# Mutating an antibody Fv against the acetolactate synthase small subunit

The target was the acetolactate synthase small subunit from Gammaproteobacteria.

Target sequence: MRRILSVLLENESGALSRVIGLFSQRGYNIESLTVAPTDDPTLSRMTIQTVGDEKVLEQIEKQLHKLVDVLRVSELGQGAHVRGKSCW

Starting Fv, numbered sequentially along each chain: VH: QVQLQQSGAELARPGASVKLSCKASGYDTDDDSIQWLKQRPGQGLEWIGAINLDIGNSKFTQKFKDKATLTADKSSTTAYMQLSSLASEDSAVYYCARDDYDPDFRTYWGQGTTLTVSS VL: QAVVTQESALTTSPGETVTLTCRSSTGFGAENQDPNWVQEKPDHLFTGLIGGSRNRYPGVPARFSGSLIGDKAALIITGAQTEDEAIYFCALVTINGVVFGGGTKLTVL

This is the structural model for those sequences.
Amino acid sequence: MRRILSVLLENESGALSRVIGLFSQRGYNIESLTVAPTDDPTLSRMTIQTVGDEKVLEQIEKQLHKLVDVLRVSELGQGAHVRGKSCW
Amino acid sequence: QVQLQQSGAELARPGASVKLSCKASGYDTDDDSIQWLKQRPGQGLEWIGAINLDIGNSKFTQKFKDKATLTADKSSTTAYMQLSSLASEDSAVYYCARDDYDPDFRTYWGQGTTLTVSS
Amino acid sequence: QAVVTQESALTTSPGETVTLTCRSSTGFGAENQDPNWVQEKPDHLFTGLIGGSRNRYPGVPARFSGSLIGDKAALIITGAQTEDEAIYFCALVTINGVVFGGGTKLTVL
Repeated sequence: MRRILSVLLENESGALSRVIGLFSQRGYNIESLTVAPTDDPTLSRMTIQTVGDEKVLEQIEKQLHKLVDVLRVSELGQGAHVRGKSCW
Repeated sequence: QVQLQQSGAELARPGASVKLSCKASGYDTDDDSIQWLKQRPGQGLEWIGAINLDIGNSKFTQKFKDKATLTADKSSTTAYMQLSSLASEDSAVYYCARDDYDPDFRTYWGQGTTLTVSS
Repeated sequence: QAVVTQESALTTSPGETVTLTCRSSTGFGAENQDPNWVQEKPDHLFTGLIGGSRNRYPGVPARFSGSLIGDKAALIITGAQTEDEAIYFCALVTINGVVFGGGTKLTVL
């Protein structure tokens, strides 16, 4: 199942490389990856299109948050659950 | 303290298959990946692919997509690589490697398994 | 597919600064990331040195540093020591895996 992650990260040397390495060296799929500026020039937003179920995506989010440059990870479209379930 | 123990040397004939193993020990973690590399004399290192021990997903360099198959047993923390349709160019030392979860991606290497393909 | 090129051999002396270089046929940039550096010592002892361009791994001596110089990546050993005699691989991490250079044999005499 195709999933889309939005990753907010600091513009530090090697930050992009560490995210890419996390995926390629752990067997995660990257179908596409784009990086765009944010309003804050020290921050970038990376959009990653990947394939996996909920367990795969949870693992990817957990691993991304271990990276020092990563400030926030969210799945695009995740907000739809708020109406039907508890919001945490 | 991660230790990677690889299986012993293999001798195979052209056209055969071989299954190499890599057991992780000495580290109580949710570590979920093992990488595989090839080193031929005078050829340096080639990255083959990686497998996630927890979910079983694998990824390969284009060169190895039809040569290697990666599997894993999470309960024994053992990864396996099967090489098929063996040829002389498959003779090499094969390494497994594992990254730690810290931000610096510290990599631990196995001792290597020598594969000899002889006609 | 990227091709990673390194010097085949370099010789230095204890106390000197030596620079090992790495060049990628596809360059370095957003999708072609700064390389990692890996040391191979005798008996197939592989040690990661530098990750994500300039980040030394834990336990790696401070004399090792990584940088980008023009269109090359560099591993700089400031004050080389005899135990630094080894083969040094440049490894380019890509979305499709890792590409290694041929390795540079460093001799310290």

All structures and binding effects described here were computed, not measured.

## Round 1

With heavy-chain Asp32→Tyr and Asn52→Arg plus light-chain Ser53→Thr and Asn55→Pro, predicted recognition of the target was poorer. No reliable pose emerged, and the starting design remained the baseline. Light-chain Ser53 had hydrogen-bonded to target Ser13, while heavy-chain Asn52 had sat beside target Arg26. Placing another arginine there may have caused repulsion, but no mutation was tested alone.

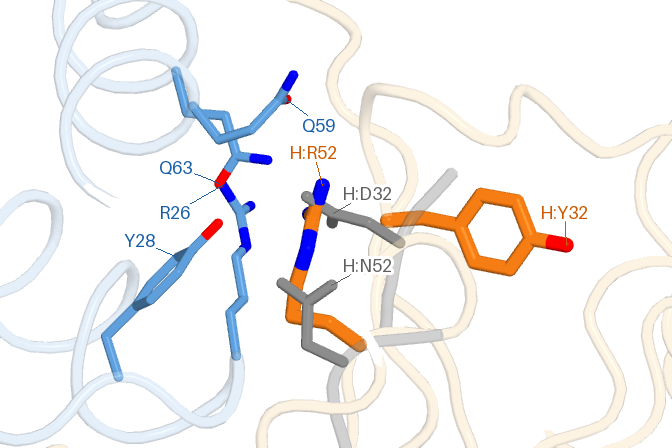
Heavy-chain Asn52→Arg and Asp32→Tyr, with old side chains gray, new ones orange, and target Arg26, Tyr28, Gln59 and Gln63 blue. Throughout, dashed lines are the polar contacts of just the one model drawn; the discussion ignores those that don't recur across predictions.

## Round 2

Light-chain Ala30→Asn matched the baseline in predicted binding. Either CDR-L1 side chain only grazed target Leu16. Light-chain Asn55 gained a hydrogen bond to the target Ser13 backbone without evident benefit, and the mutation was dropped.

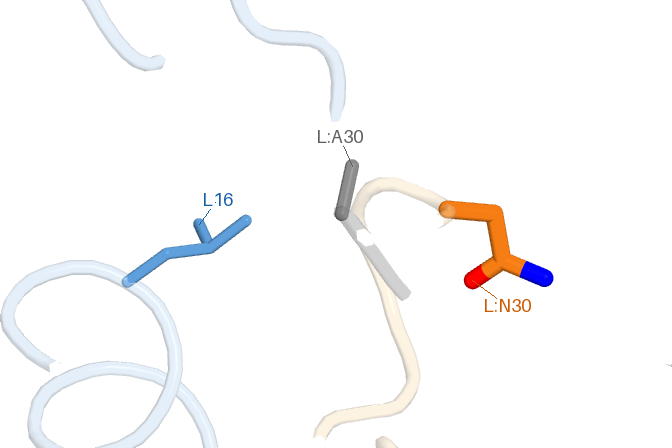
Light-chain Ala30→Asn beside target Leu16.

## Round 3

With light-chain Asp34→Phe, predicted binding went up. The CDR-L1 aspartate had only skimmed target Ser13, Gly14 and Ser17, whereas phenylalanine packed against Leu16, Ser17 and Ile20 on a target helix. This largely nonpolar patch probably suited a ring better than a carboxylate. Heavy-chain Lys59 also gained hydrogen bonds to the target backbone at Phe23 and Ser24. The variant became the baseline.

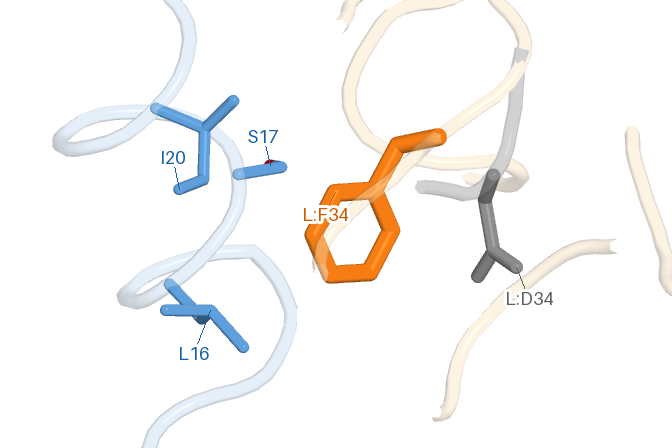
Light-chain Asp34→Phe with target Leu16, Ser17 and Ile20, the old binder overlaid on the new pose.

## Round 4

The predicted outcome for heavy-chain Asp54→Ser and Asp99→Gly, relative to the baseline, was a wash. Position 54 stayed in marginal contact with target Gln59, while glycine gave up a hydrogen bond to target Gln25. Heavy-chain Asp31 also lost its salt bridge to target Arg26. The contacts did not explain why these losses were tolerated. Neither mutation was kept.

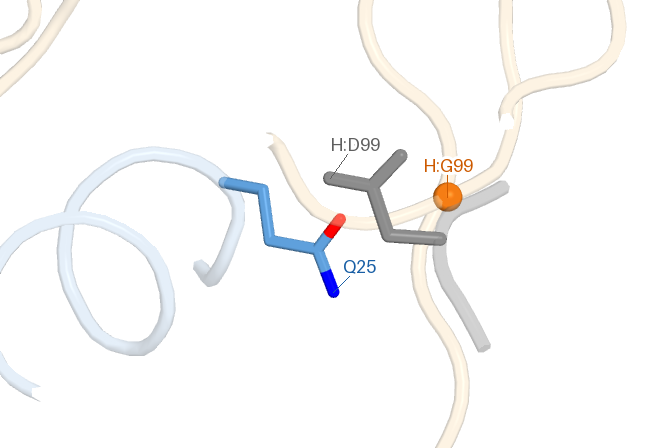
Heavy-chain Asp99→Gly beside target Gln25.

## Round 5

In the variant with heavy-chain Asp30→Tyr, Ser33→Tyr and Ile55→Arg plus light-chain Val98→Ile, predicted recognition was far poorer. The Fv could not be placed reliably, so the baseline stood. On the heavy chain, Asp30 had formed a salt bridge with target Lys62, Ser33 had rested against target Arg26, and Ile55 against target Val56 and Gln59. Removing an acid and adding bulk and positive charge plausibly suited this basic surface poorly.

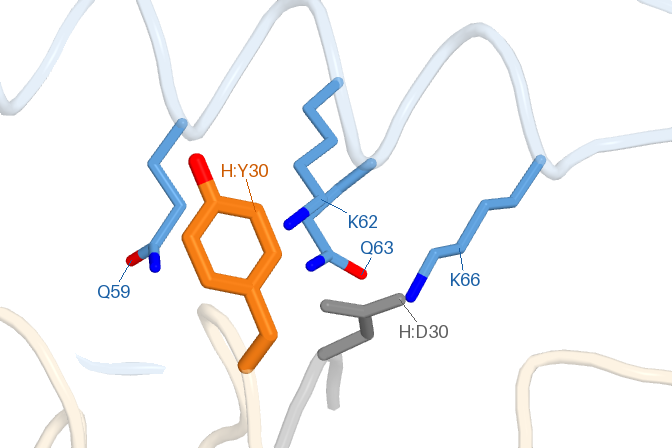
Heavy-chain Asp30→Tyr, overlaid on the earlier pose, with target Gln59, Lys62, Gln63 and Lys66.

## Round 6

The heavy-chain set Asp32→His, Asn52→Asp, Asn57→Gln and Ser58→Thr outperformed the baseline in predicted binding. In CDR-H2, Asp52 retained the asparagine's hydrogen bonds to target Tyr28 and Gln59, packed against both, and added a salt bridge to target Arg26. The longer Gln57 reached the target Gly27 backbone with a hydrogen bond, while His32 and Thr58 stayed peripheral.

Adding a complementary charge with little change in shape made Asp52 a plausible contributor, though its effect was not isolated. All four mutations were carried forward.

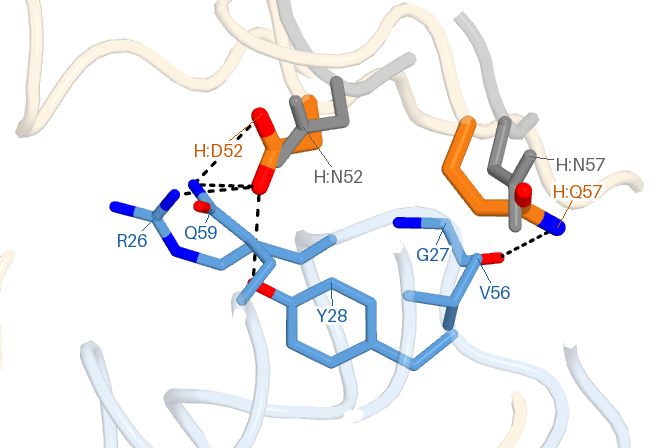
Heavy-chain Asn52→Asp and Asn57→Gln with target Arg26, Gly27, Tyr28, Val56 and Gln59.

## Round 7

With heavy-chain Ile51→Leu and Ile55→Phe plus light-chain Phe34→Leu and Arg54→Phe, predicted binding fell sharply. There was no trustworthy pose, and the set was discarded. Heavy-chain Ile55 had fitted against target Lys55, Val56 and Gln59, and light-chain Phe34 against target Ser17, Ile20 and Gly21. Both stayed hydrophobic, so altered shape may have mattered.

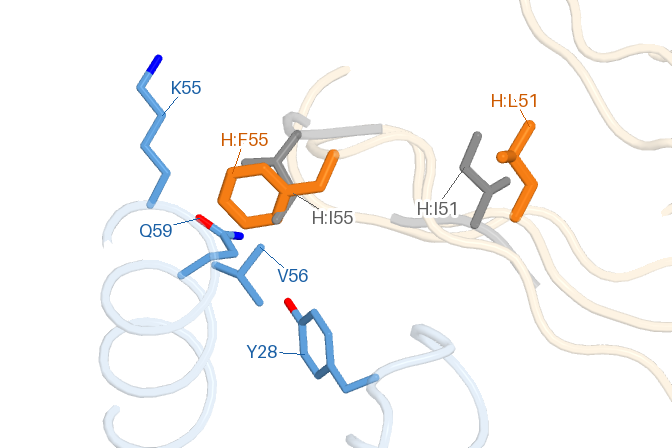
Heavy-chain Ile55→Phe and Ile51→Leu with target Tyr28, Lys55, Val56 and Gln59.

## Round 8

For heavy-chain Asp102→Tyr, the computed outcome against the baseline was a wash. The CDR-H3 aspartate had contacted target Leu67 and hydrogen-bonded to the Val68 backbone. Tyrosine exchanged that bond for broader packing across target Arg18, Lys66, Leu67 and Val68, apparently an even trade. Aspartate was retained.

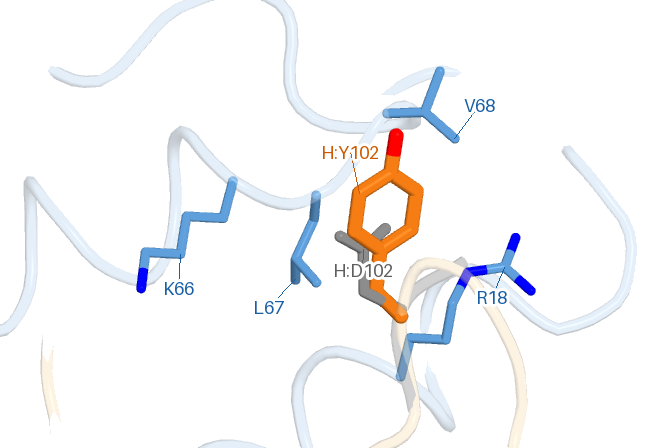
Heavy-chain Asp102→Tyr with target Arg18, Lys66, Leu67 and Val68.

## Round 9

With heavy-chain Asp31→Ser and Asp54→Asn plus light-chain Gly52→Lys and Val98→Leu, predicted recognition was essentially unchanged. The pose shifted, and the heavy-chain positions traded salt bridges with target Lys66 and Lys62 for hydrogen bonds with Arg26 and Gln59. Those bonds, along with light-chain Leu98 settling against target Gln25, may have compensated. The baseline was kept.

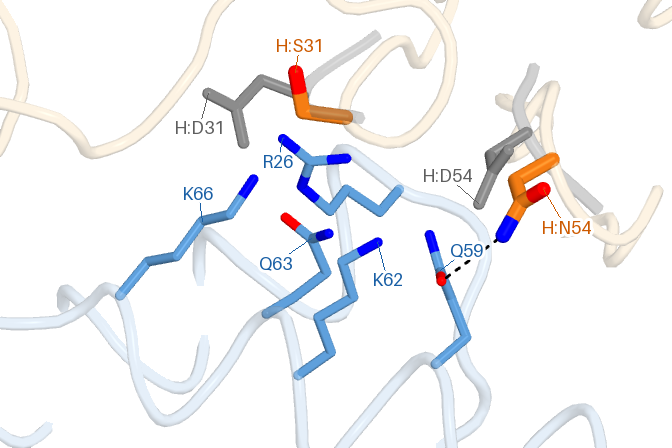
Heavy-chain Asp31→Ser and Asp54→Asn with target Arg26, Gln59, Lys62, Gln63 and Lys66.

## Round 10

Heavy-chain Ile51→Arg with light-chain Ile95→Lys underperformed the baseline by a wide predicted margin. In CDR-L3, Ile95 had nestled against target Ile20, Ile30 and Leu33, but lysine kept only Ile30 as the pose moved. Heavy-chain Arg51 brushed target Arg26. Charge on a hydrophobic patch, neighboring positive charges, or both could have been responsible. Neither mutation was kept.

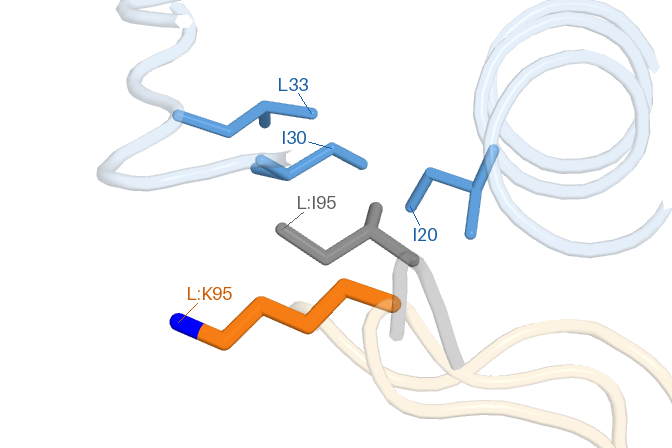
Light-chain Ile95→Lys with target Ile20, Ile30 and Leu33.

## Round 11

With heavy-chain Ser33→Gly and light-chain Gly29→Tyr, modelled binding went up. Direct contacts explained little: glycine lost serine's packing against target Arg26, and tyrosine only grazed target Leu16. However, heavy-chain Asp31 gained a hydrogen bond to target Gln59 and a salt bridge to target Lys62, which heavy-chain Asp30 released. Heavy-chain Trp47 also came against target Ser24. The benefit may therefore have come from small loop adjustments. Both mutations joined the baseline.

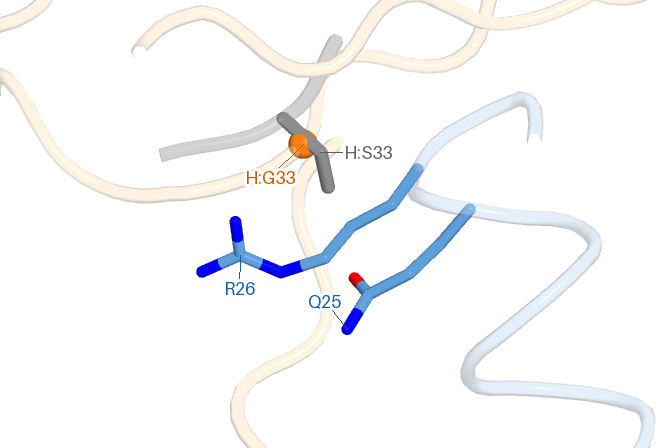
Heavy-chain Ser33→Gly beside target Gln25 and Arg26.

## Round 12

The predicted outcome for heavy-chain Asp31→Arg and Tyr101→His plus light-chain Ser53→Ala and Arg54→Glu was a loss against the baseline. Heavy-chain Asp31 had paired with target Arg26, Lys62 and Lys66; arginine, probably repelled, held no stable contact. Heavy-chain Tyr101 had covered target Arg18, Gly21, Leu22, Gln25 and Leu67, a surface the smaller histidine hardly reached in the shifted pose. The light-chain positions had made only faint contact. The set was dropped.

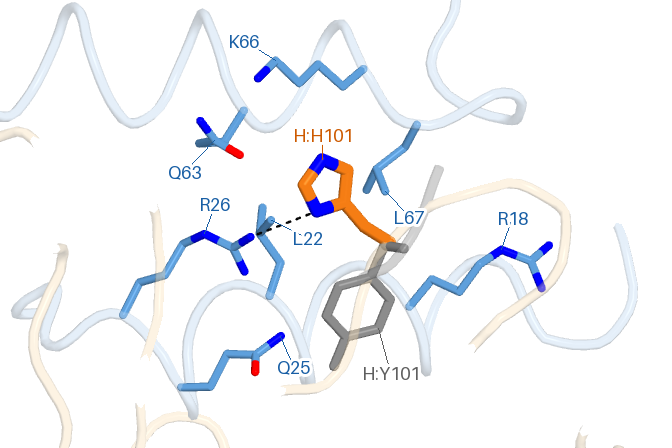
Heavy-chain Tyr101→His with target residues including Arg18, Leu22, Gln25 and Leu67.

## Round 13

In the heavy-chain Ala50→Lys and Lys59→Gln variant, predicted recognition was much poorer. No dependable pose was found, and the baseline stood. Ala50 had lain against target Gln25, and Lys59 against target Gly27. A long, charged lysine may not have fitted in the alanine's space, although the two effects could not be separated.

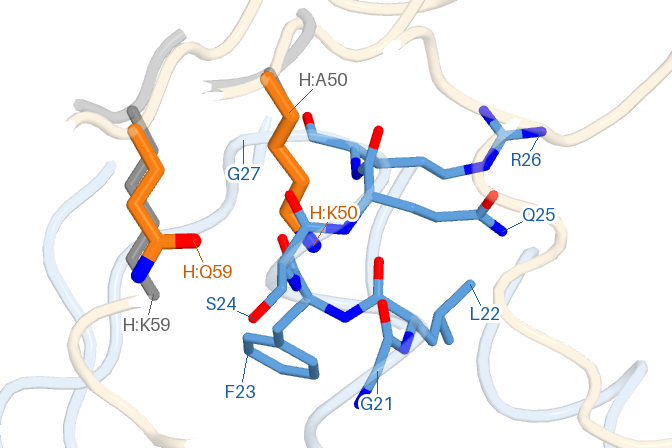
Heavy-chain Ala50→Lys and Lys59→Gln, overlaid on the earlier pose, with target Gly21 through Gly27.

## Round 14

The set of heavy-chain Asp31→Leu, Asp52→Ala and Tyr101→Asn plus light-chain Arg54→Leu fell far short of the baseline in predicted binding. The pose moved. On the heavy chain, Leu31 had no lasting contact, Ala52 merely packed against target Gly27 and Tyr28, and Asn101 met only target Lys66. Losing both acids' salt bridges and hydrogen bonds together with the broad aromatic contact probably accounted for the drop. Nothing was carried forward.

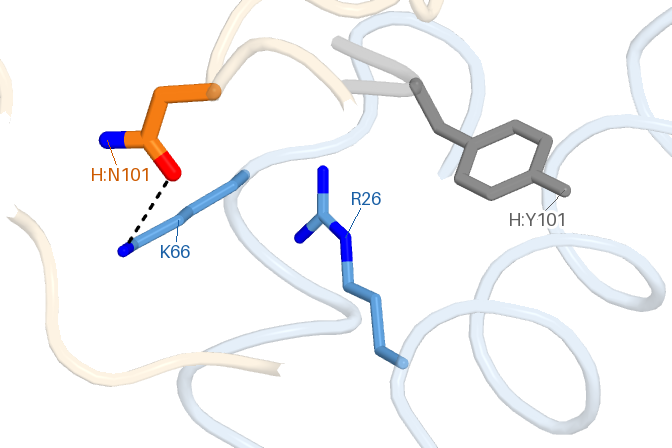
Heavy-chain Tyr101→Asn with target Arg26 and Lys66, the old binder overlaid on the new pose.

## Round 15

With heavy-chain His32→Tyr, Ile34→Met and Thr107→Asp plus light-chain Val98→Thr, predicted binding went down steeply. None of these positions made substantial target contact before or after. Yet the pose shifted, and heavy-chain Asp31 lost its bonds to target Arg26 and Gln59, suggesting an indirect effect on loop positioning. The baseline was retained.

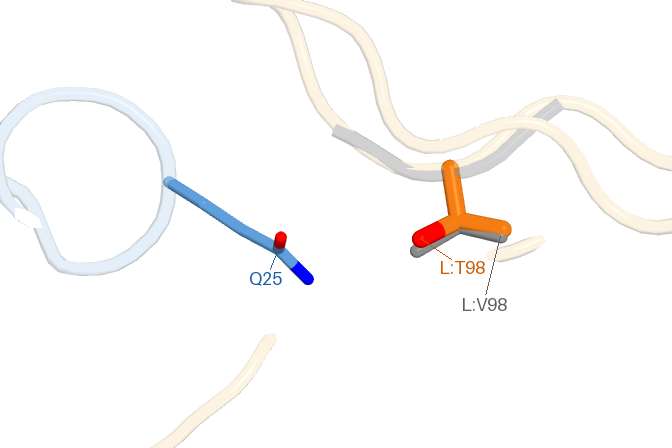
Light-chain Val98→Thr with target Gln25, the old binder overlaid on the new pose.

## Round 16

For heavy-chain Asp52→Tyr, the predicted outcome against the baseline was a large loss. No credible pose remained. Aspartate had provided a salt bridge to target Arg26 and hydrogen bonds to Tyr28 and Gln59, a network that a bulky, neutral ring probably could not reproduce. This single mutation showed the position's sensitivity, and aspartate stayed.

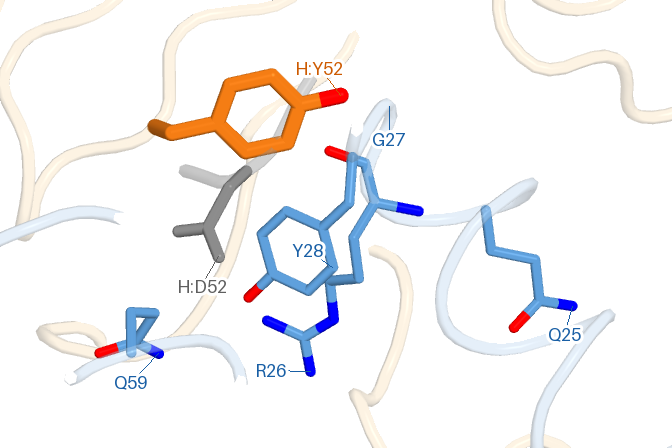
Heavy-chain Asp52→Tyr with target Gln25, Arg26, Gly27, Tyr28 and Gln59.

## Final design and predicted preferences

The best design came from round 11, with a confidently modelled interface and far better predicted binding than the start. It carried heavy-chain Asp32→His, Ser33→Gly, Asn52→Asp, Asn57→Gln and Ser58→Thr, plus light-chain Gly29→Tyr and Asp34→Phe.

Final sequence: VH: QVQLQQSGAELARPGASVKLSCKASGYDTDDHGIQWLKQRPGQGLEWIGAIDLDIGQTKFTQKFKDKATLTADKSSTTAYMQLSSLASEDSAVYYCARDDYDPDFRTYWGQGTTLTVSS VL: QAVVTQESALTTSPGETVTLTCRSSTGFYAENQFPNWVQEKPDHLFTGLIGGSRNRYPGVPARFSGSLIGDKAALIITGAQTEDEAIYFCALVTINGVVFGGGTKLTVL

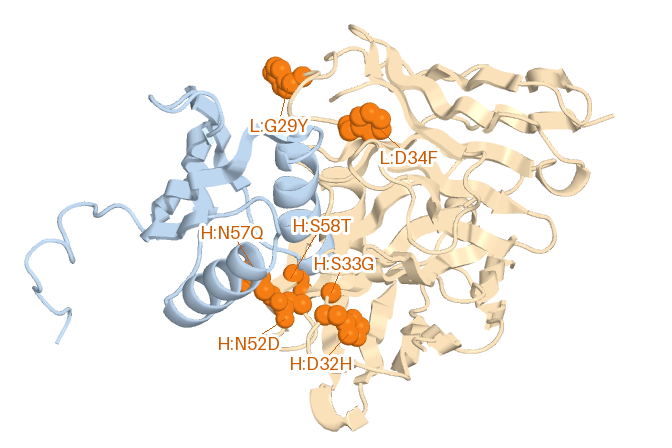
The final complex, with the target pale blue, the binder pale orange, and side chains that differ from the start as orange spheres.

The predictions favored compact acids facing target Arg26, Lys62 and Lys66. The clearest case was heavy-chain Asp52. Heavy-chain Asp31 also engaged this region, although serine was tolerated there in an earlier combination.

They also favored aromatic or nonpolar groups along the target helix spanning Leu16 to Gln25: heavy-chain Tyr101, light-chain Ile95, which reached target Ile30, and light-chain Phe34. The phenylalanine gave the only improvement traced to a single mutation, though its main final contact was a backbone hydrogen bond to target Ser17. Small residues at heavy-chain 33 and 50 appeared to suit the space beside target Gln25 and Arg26.

The predictions argued against bulk at heavy-chain 52. Combined mutations also cautioned, less directly, against positive charge at heavy-chain 31, 50, 51, 52 or 55, lysine at light-chain 95, shrinking heavy-chain Tyr101, and assuming that residues with little target contact could be changed freely.